# Mutating a nanobody against a MoaD/ThiS family protein

The target is a MoaD/ThiS family protein from a Rhodanobacteraceae bacterium.

Target sequence: MATLTLPQGMRAVTGGASIRLPAGKPLADALRSLGETHPVLDPLLMPGGGLAAGLYLFINRVPMAWSVAASRPLAETDDVVVVQPLSGG

Starting nanobody, numbered sequentially along the chain: EVQLVESGGGLVQPGGSLRLSCAASGFTISNSLMLWFRQAPGKEREGVSGITVGSGKTLYADSVKGRFTISSDNAKNTVYLQMNSLRPEDTAVYYCARFVYSSGVGGTIGTESYWGKGTLVTVSS

In silico complex, binder last:
């Protein structure tokens, strides 16, 4: 299972833990499925069907543009991190 | 041996402009998140702007939007901060930084950060 870690402000919604994502799916599809089980996250994370403008995405310690990452199939070992680097909270 | 060296700070009148440079060595900025932070006397260090160099995606703090522009030159391995319409409240030491994020302990975000020594910007009459 790939791992998704969210910014501090969103982790109260998930109970503070990293989220497991199924491998083999494109990242965009995995995040859409996440919104079905955690509906509060969808408007915070993907308000227009793509990653919210104030967020940066890292996969395996490397920043990746949403335009590339969205269609990328997740690997079992992927470490996906979403950050708000300039947010005060 | 990551090194970040800022330059371009100085004394400027309100309404003036400065361009800061951040020369990077020990890594290639093309695959990095590069950030500018600032710290005014008596205040906590705050984020100013960021860029993911490969994608060109930029972010700005609300206090600087429309006045500051972040950019990069991959050939020179350098990031810039163009600061226009400067105000006295922009007075601070400005730091260039590189951040790398990964999953951390207990489901937190692990952050590796690399910082320059900073360059002083003074906006005063």
């Amino acid at each position: 299972m790939a791992t998704l870690t969210l910014p501090q402000g969103m982790r109260a919604v998930t109970g503070g833990a990293s989220i497991r994502l199924p491998a083999g799916k494109p990242l965009a599809d995995a995040l859409r499925s996440l919104g079905e089980t955690h509906p509060v996250l969808d408007p915070l994370l993907m308000p227009g069907g793509g990653l919210a403008a104030g967020l940066y995405l890292f996969i395996n310690r490397v920043p990746m543009a949403w335009s590339v990452a969205a269609s990328r199939p997740l690997a079992e070992t992927d470490d996906v991190v979403v950050v708000q680097p300039l947010s005060g909270g | 041996e990551v090194q970040l060296v800022e330059s371009g700070g100085g004394l400027v009148q309100p309404g003036g402009s400065l361009r800061l440079s951040c020369a990077a060595s020990g890594f290639t900025i093309s695959n990095s998140l590069m950030l500018w932070f600032r710290q005014a006397p008596g205040k906590e260090r705050e984020g100013v702007s960021g860029i993911t160099v490969g994608s060109g995606k930029t972010l700005y703090a609300d206090s600087v939007k429309g006045r500051f522009t972040i950019s990069s030159d991959n050939a020179k391995n350098t990031v810039y901060l163009q600061m226009n319409s400067l105000r006295p409240e922009d007075t601070a030491v400005y730091y260039c930084a590189r951040f790398v994020y990964s999953s951390g302990v207990g489901g937190t975000i692990g952050t590796e950060s690399y910082w320059g020594k900073g360059t002083l910007v003074t906006v005063s009459s």

All structures and effects on binding here are computed predictions, not measurements.

## Round 1

How does K57V+T58F+Y101F+T108E change affinity relative to the starting nanobody, our initial reference?

Result: Predicted affinity falls sharply. In the reference, binder Lys57 hydrogen-bonds to target Ala53, Leu55 and Tyr56, while binder Tyr101 rests against target Phe58 and Val83. Binder Thr58 and Thr108 are peripheral. The variant cannot be placed reliably, and no single mutation can be blamed.

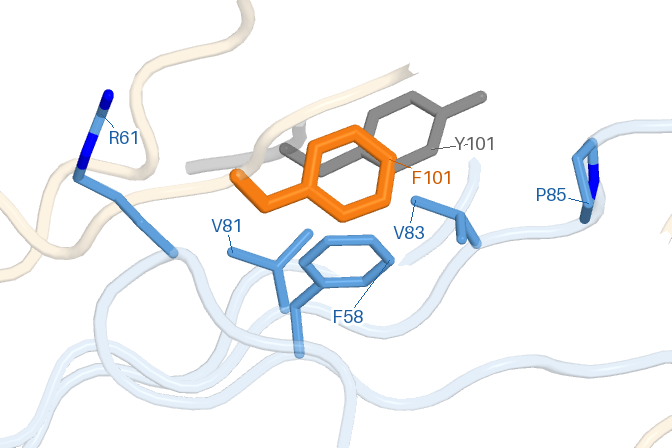
Y101F overlaid on the reference pose, with the old side chain gray, the new one orange and target residues, including Phe58 and Val83, blue. Dashes in these pictures mark polar contacts in a single prediction; the text goes by what most predictions agree on, which may be fewer bonds.

## Round 2

Would S55N+S103K+G106S+G107S be worth keeping?

Result: No, predicted binding declines steeply. Originally, binder Ser55 touches target Ala65, binder Gly106 grazes target Gly16, and binder Ser103 and Gly107 hydrogen-bond to target Asp79 and Arg11, respectively. No dependable complex emerges. Losing the hydroxyl at 103 or the glycines' flexibility may contribute.

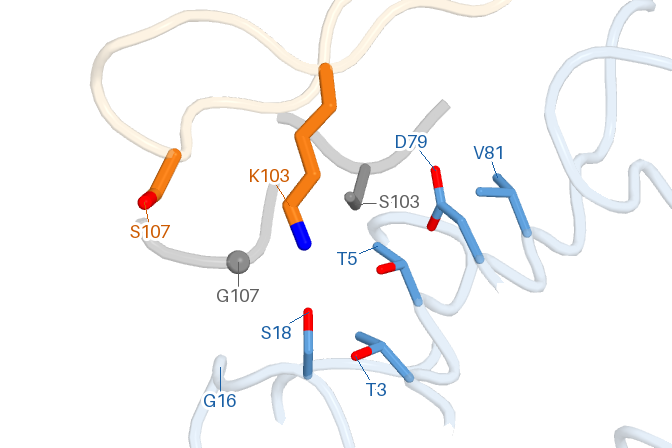
S103K+G107S overlaid on the reference pose, near target Thr5, Gly16 and Asp79.

## Round 3

Does I51G disrupt association with the target?

Result: Yes, modelled association is severely disrupted. Binder Ile51 only brushes target Tyr56, so contacts do not explain why the pose becomes uncertain. Its side chain may instead support the nanobody's CDR2 loop.

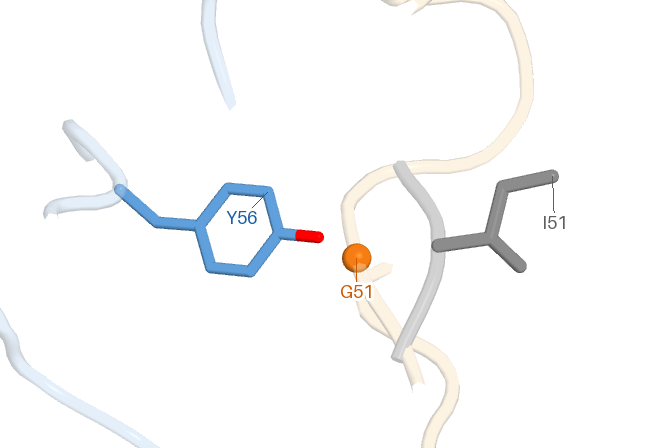
I51G overlaid on the reference pose, beside target Tyr56.

## Round 4

Does T52F make this a weaker binder?

Result: Yes, it is predicted to be much weaker. Binder Thr52 fits against target Tyr56 and Pro63. Phenylalanine yields no trustworthy pose, perhaps because its ring is too large for that space.

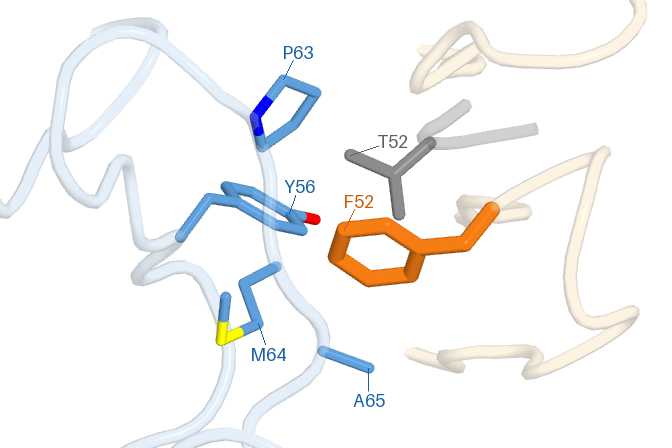
T52F with target Tyr56, Pro63, Met64 and Ala65.

## Round 5

Could T108E alone cost the binder some grip?

Result: Yes, the computed grip loosens greatly. Binder Thr108 skims target Thr5 and Arg11, whereas glutamate forms a salt bridge with that arginine. Elsewhere, binder Ser55 loses its packing against target Ala65. These contacts hardly explain so large a decline, but they show that a new charge pair need not improve a design.

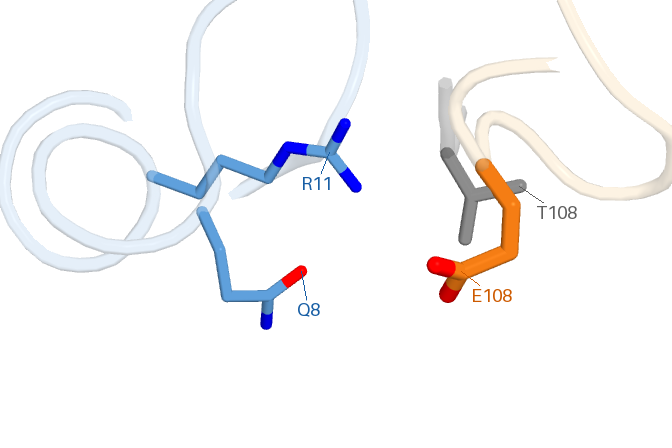
T108E with target Gln8 and Arg11.

## Round 6

If the S55I+K57W+L59W+S102Y variant were made, would it lose grip?

Result: Yes, its grip is expected to loosen drastically. Binder Lys57 and Leu59 both lie against target Tyr56, binder Ser55 meets target Ala65, and binder Ser102 makes only glancing contacts. Four larger side chains may overcrowd the interface, though no reliable structure confirms this.

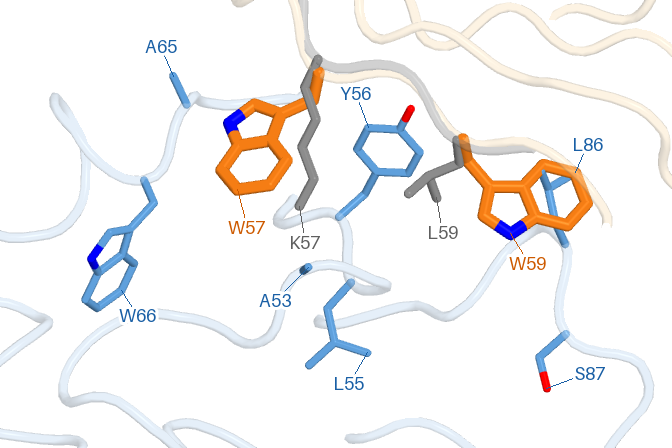
K57W+L59W overlaid on the reference pose, near target Ala53, Tyr56 and Leu86.

## Round 7

How does L33I change affinity for the target?

Result: It lowers predicted affinity substantially. Binder Leu33 nestles against target Tyr56, Phe58 and Pro85. Isoleucine is similarly hydrophobic but branches nearer the backbone, and it leaves the pose unresolved. Shape seems to matter here.

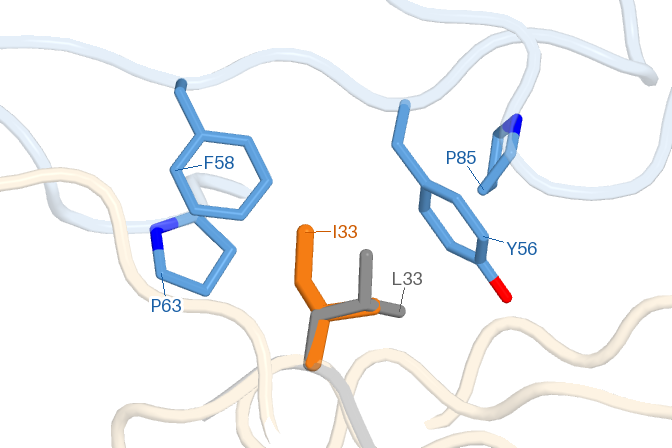
L33I overlaid on the reference pose, near target Tyr56, Phe58 and Pro85.

## Round 8

If I109N were adopted, would it be worth keeping?

Result: No, modelled binding declines heavily. Binder Ile109 covers target Val81 and Val83, whereas asparagine makes no lasting contact, presumably because a polar amide suits those valines poorly. Binder Tyr101 picks up target Val81, but binder Leu33 loses its packing with target Pro85, and binder Gly107 its hydrogen bond to target Arg11.

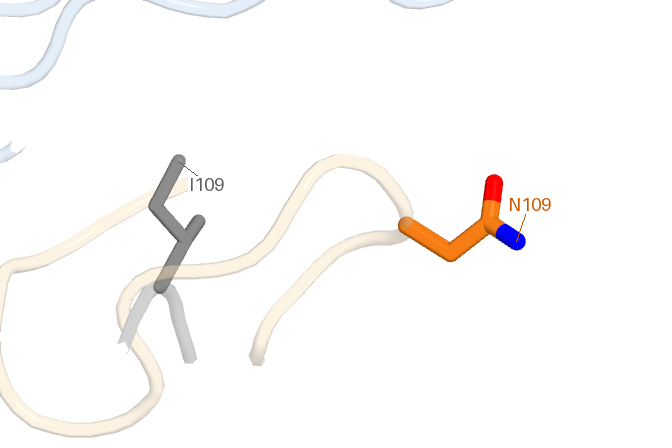
I109N with the reference binder overlaid on the new pose and no target residue close enough to draw.

## Round 9

Does I109P disrupt association with the target?

Result: Yes, predicted association suffers badly. Proline is nonpolar, yet gives no credible pose. It may fail to reach target Val81 and Val83 as binder Ile109 does, or its ring may distort the CDR3 backbone.

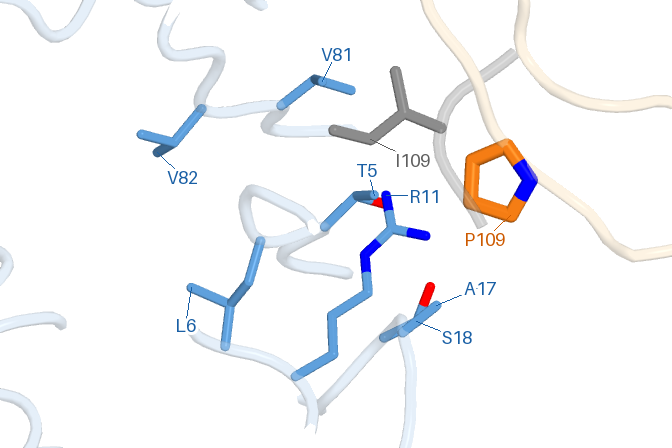
I109P with target Thr5, Arg11 and Val81.

## Round 10

Is the T52S+T58D+Y101S+S103G variant a weaker binder?

Result: Yes, far weaker by prediction. It trims binder Thr52 beside target Tyr56, adds a charge at binder position 58, and removes both the ring facing target Phe58 and the hydroxyl facing target Asp79. Its placement is uncertain, and any of these changes could contribute.

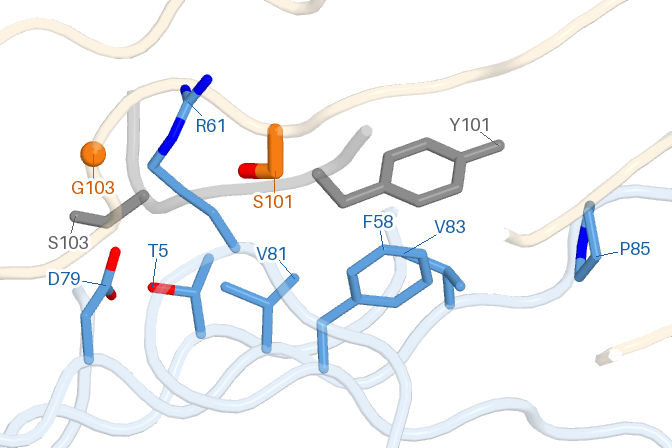
Y101S+S103G overlaid on the reference pose, near target Phe58, Asp79 and Val83.

## Round 11

Could T52V+V53T+L59Y+V100D cost the binder some grip?

Result: Yes, it loses much of its predicted grip. Binder Thr52 and Leu59 both contact target Tyr56, binder Val100 leans on target Arg61, and binder Val53 has no consistent partner. Aspartate could in principle pair with that arginine, but no convincing complex appears, and the four effects cannot be separated.

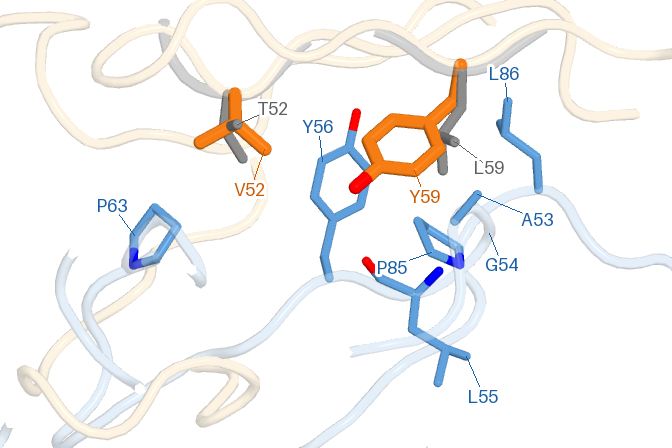
T52V+L59Y overlaid on the reference pose, near target Tyr56, Pro63 and Leu86.

## Round 12

If the T58I+F99W+V100E+I109Y variant were made, would it lose grip?

Result: Yes, its modelled grip loosens greatly. The pose shifts, and binder Trp99 covers target Phe58, Val81 and Val83. However, binder Tyr109 only grazes target Val83, binder Glu100 loses contact with target Arg61, and binder Ile58 stays peripheral. Binder Leu59 gains a backbone hydrogen bond to target Tyr56 while binder Lys57 loses one. The new contacts apparently cannot make up for the old.

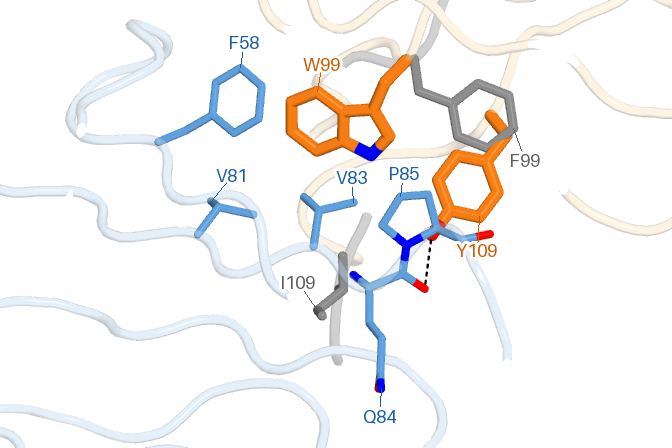
F99W+I109Y with the reference binder overlaid on the new pose, near target Phe58, Val81 and Val83.

## Round 13

How does Y101W change affinity for the target?

Result: Computed affinity drops steeply. Binder Tyr101 sits against target Phe58 and Val83, while tryptophan gives no well-defined complex. Being aromatic seems insufficient, and the larger ring system may not fit.

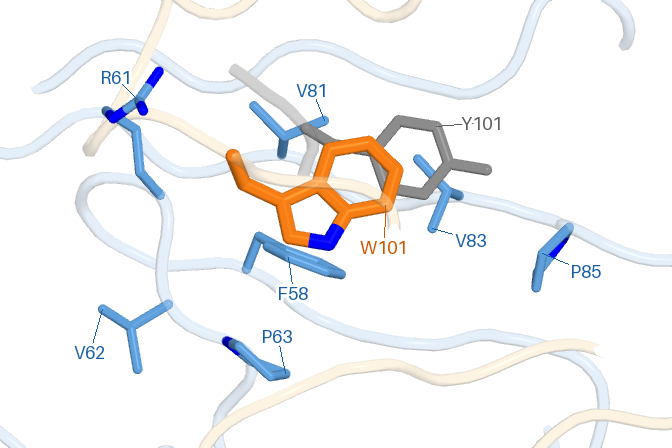
Y101W overlaid on the reference pose, near target Phe58, Arg61 and Val83.

## Round 14

Would L35S+I51S+T52V+L59F be worth adopting?

Result: No, predicted binding is far poorer. Binder Leu35 and Ile51 scarcely reach the target, but serines there might undermine the fold. Changing binder Thr52 and Leu59 might also disturb packing around target Tyr56. Without a reliable pose, the cause remains open, and the starting design remains the reference.

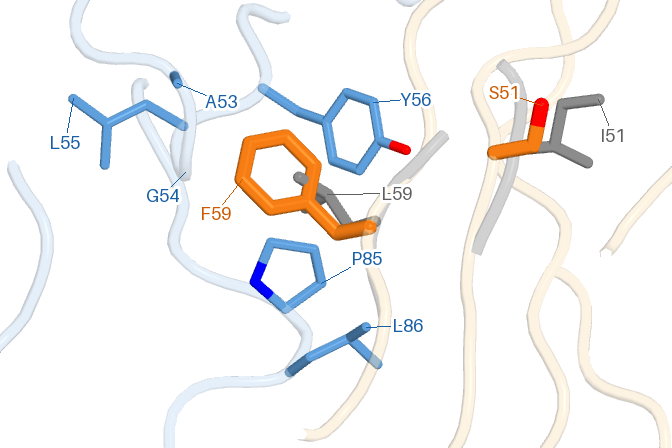
I51S+L59F overlaid on the reference pose, near target Tyr56, Pro85 and Leu86.

## Round 15

Does S32K+L35V+F99M+T108N disrupt association with the target?

Result: No, predicted association improves, and this variant becomes the reference. Binder Asn108 hydrogen-bonds to target Arg11, which threonine only skimmed. Binder Lys32, Val35 and Met99 make light contact, like their predecessors, with target Pro63, Leu86 and Phe58, respectively. Binder Ser55 eases away from target Ala65.

A neutral amide may suit position 108 better than the glutamate of round 5, but four mutations arrive together and none can claim the gain alone.

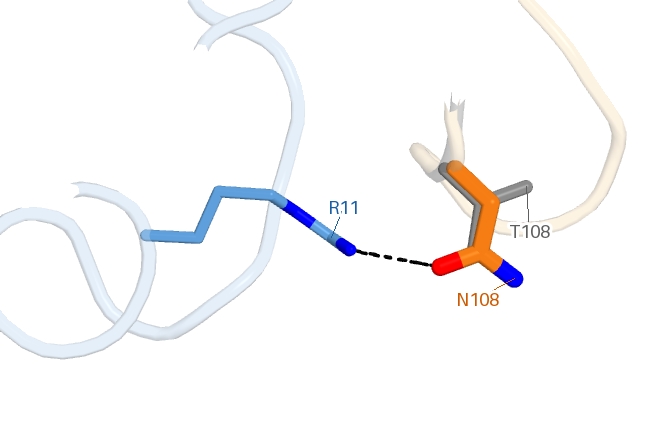
T108N with target Arg11.

## Round 16

Does adding S55F make the new reference a weaker binder?

Result: No, it is predicted to be stronger, and S55F joins the reference. Binder Ser55 only brushes target Ala65, whereas phenylalanine lies across target Pro63, Met64 and Ala65. The ring plausibly buries nonpolar surface that serine cannot cover. Binder Leu59 also gains a backbone hydrogen bond to target Tyr56, and binder Lys57 regains its bond to the backbone of target Ala53.

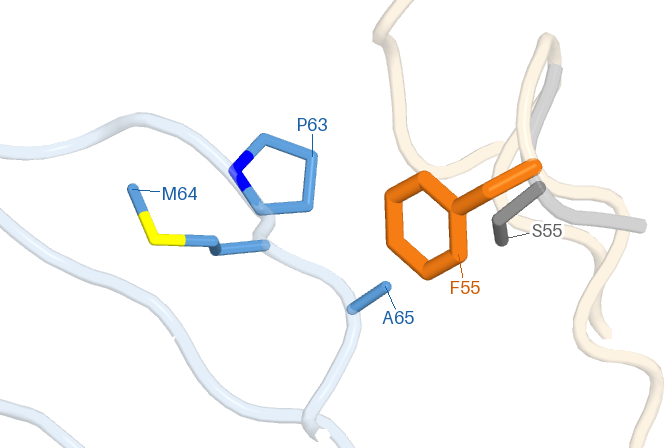
S55F with target Pro63, Met64 and Ala65.

## Round 17

Could Y101R cost the binder some grip?

Result: Yes, the predicted grip loosens sharply, so the reference stands. Binder Tyr101 covers target Phe58 and Val83, and arginine leaves the complex ill-defined. A flexible, charged side chain probably suits this nonpolar patch poorly. Together with Y101W, this suggests that both shape and chemistry matter.

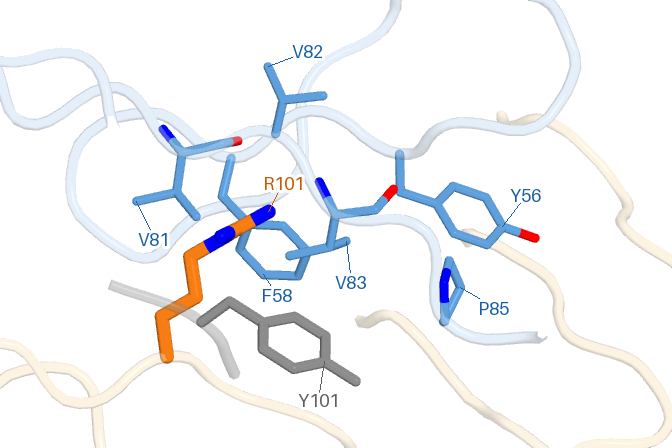
Y101R overlaid on the reference pose, near target Phe58, Val81 and Val83.

## What the predictions favor

The best design carries S32K+L35V+S55F+F99M+T108N, from rounds 15 and 16, and its interface is predicted with confidence.

Final sequence: EVQLVESGGGLVQPGGSLRLSCAASGFTISNKLMVWFRQAPGKEREGVSGITVGFGKTLYADSVKGRFTISSDNAKNTVYLQMNSLRPEDTAVYYCARMVYSSGVGGNIGTESYWGKGTLVTVSS

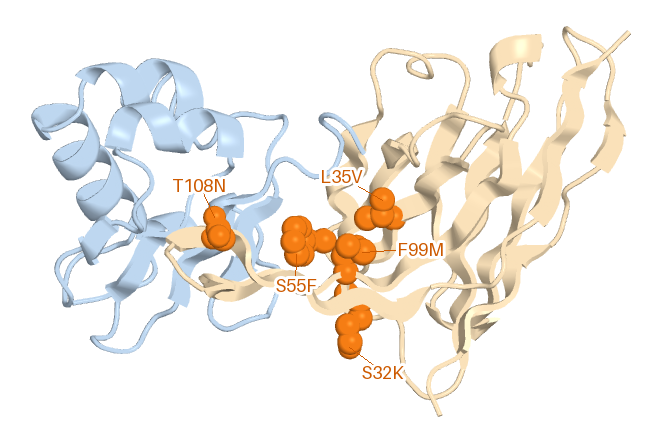
The final complex, with the target pale blue, the binder pale orange and side chains that differ from the start as orange spheres.

The predictions favor closely fitted packing on the target's hydrophobic strands. Binder Leu33, Thr52, Lys57 and Leu59 surround target Tyr56, which also hydrogen-bonds to the binder backbone at positions 50, 51, 57 and 59. Binder Tyr101 supplies a ring for target Phe58 and Val83, and binder Ile109 a branched aliphatic side chain for target Val81 and Val83. Phenylalanine at binder position 55 extends the packing over target Pro63 to Ala65, the only gain traced to one mutation.

Around this core, the favored design keeps polar partners: binder Lys57 for the backbone of target Ala53 and Leu55, binder Ser103 for target Asp79, binder Asn108 for target Arg11, and binder Glu112 for target Arg61, against which binder Val100 also rests.

Within the binder, the predictions argue against isoleucine at 33, glycine at 51, phenylalanine at 52, tryptophan or arginine at 101, glutamate at 108, and asparagine or proline at 109. They favor preserving the fitted core and adding contact at its edge.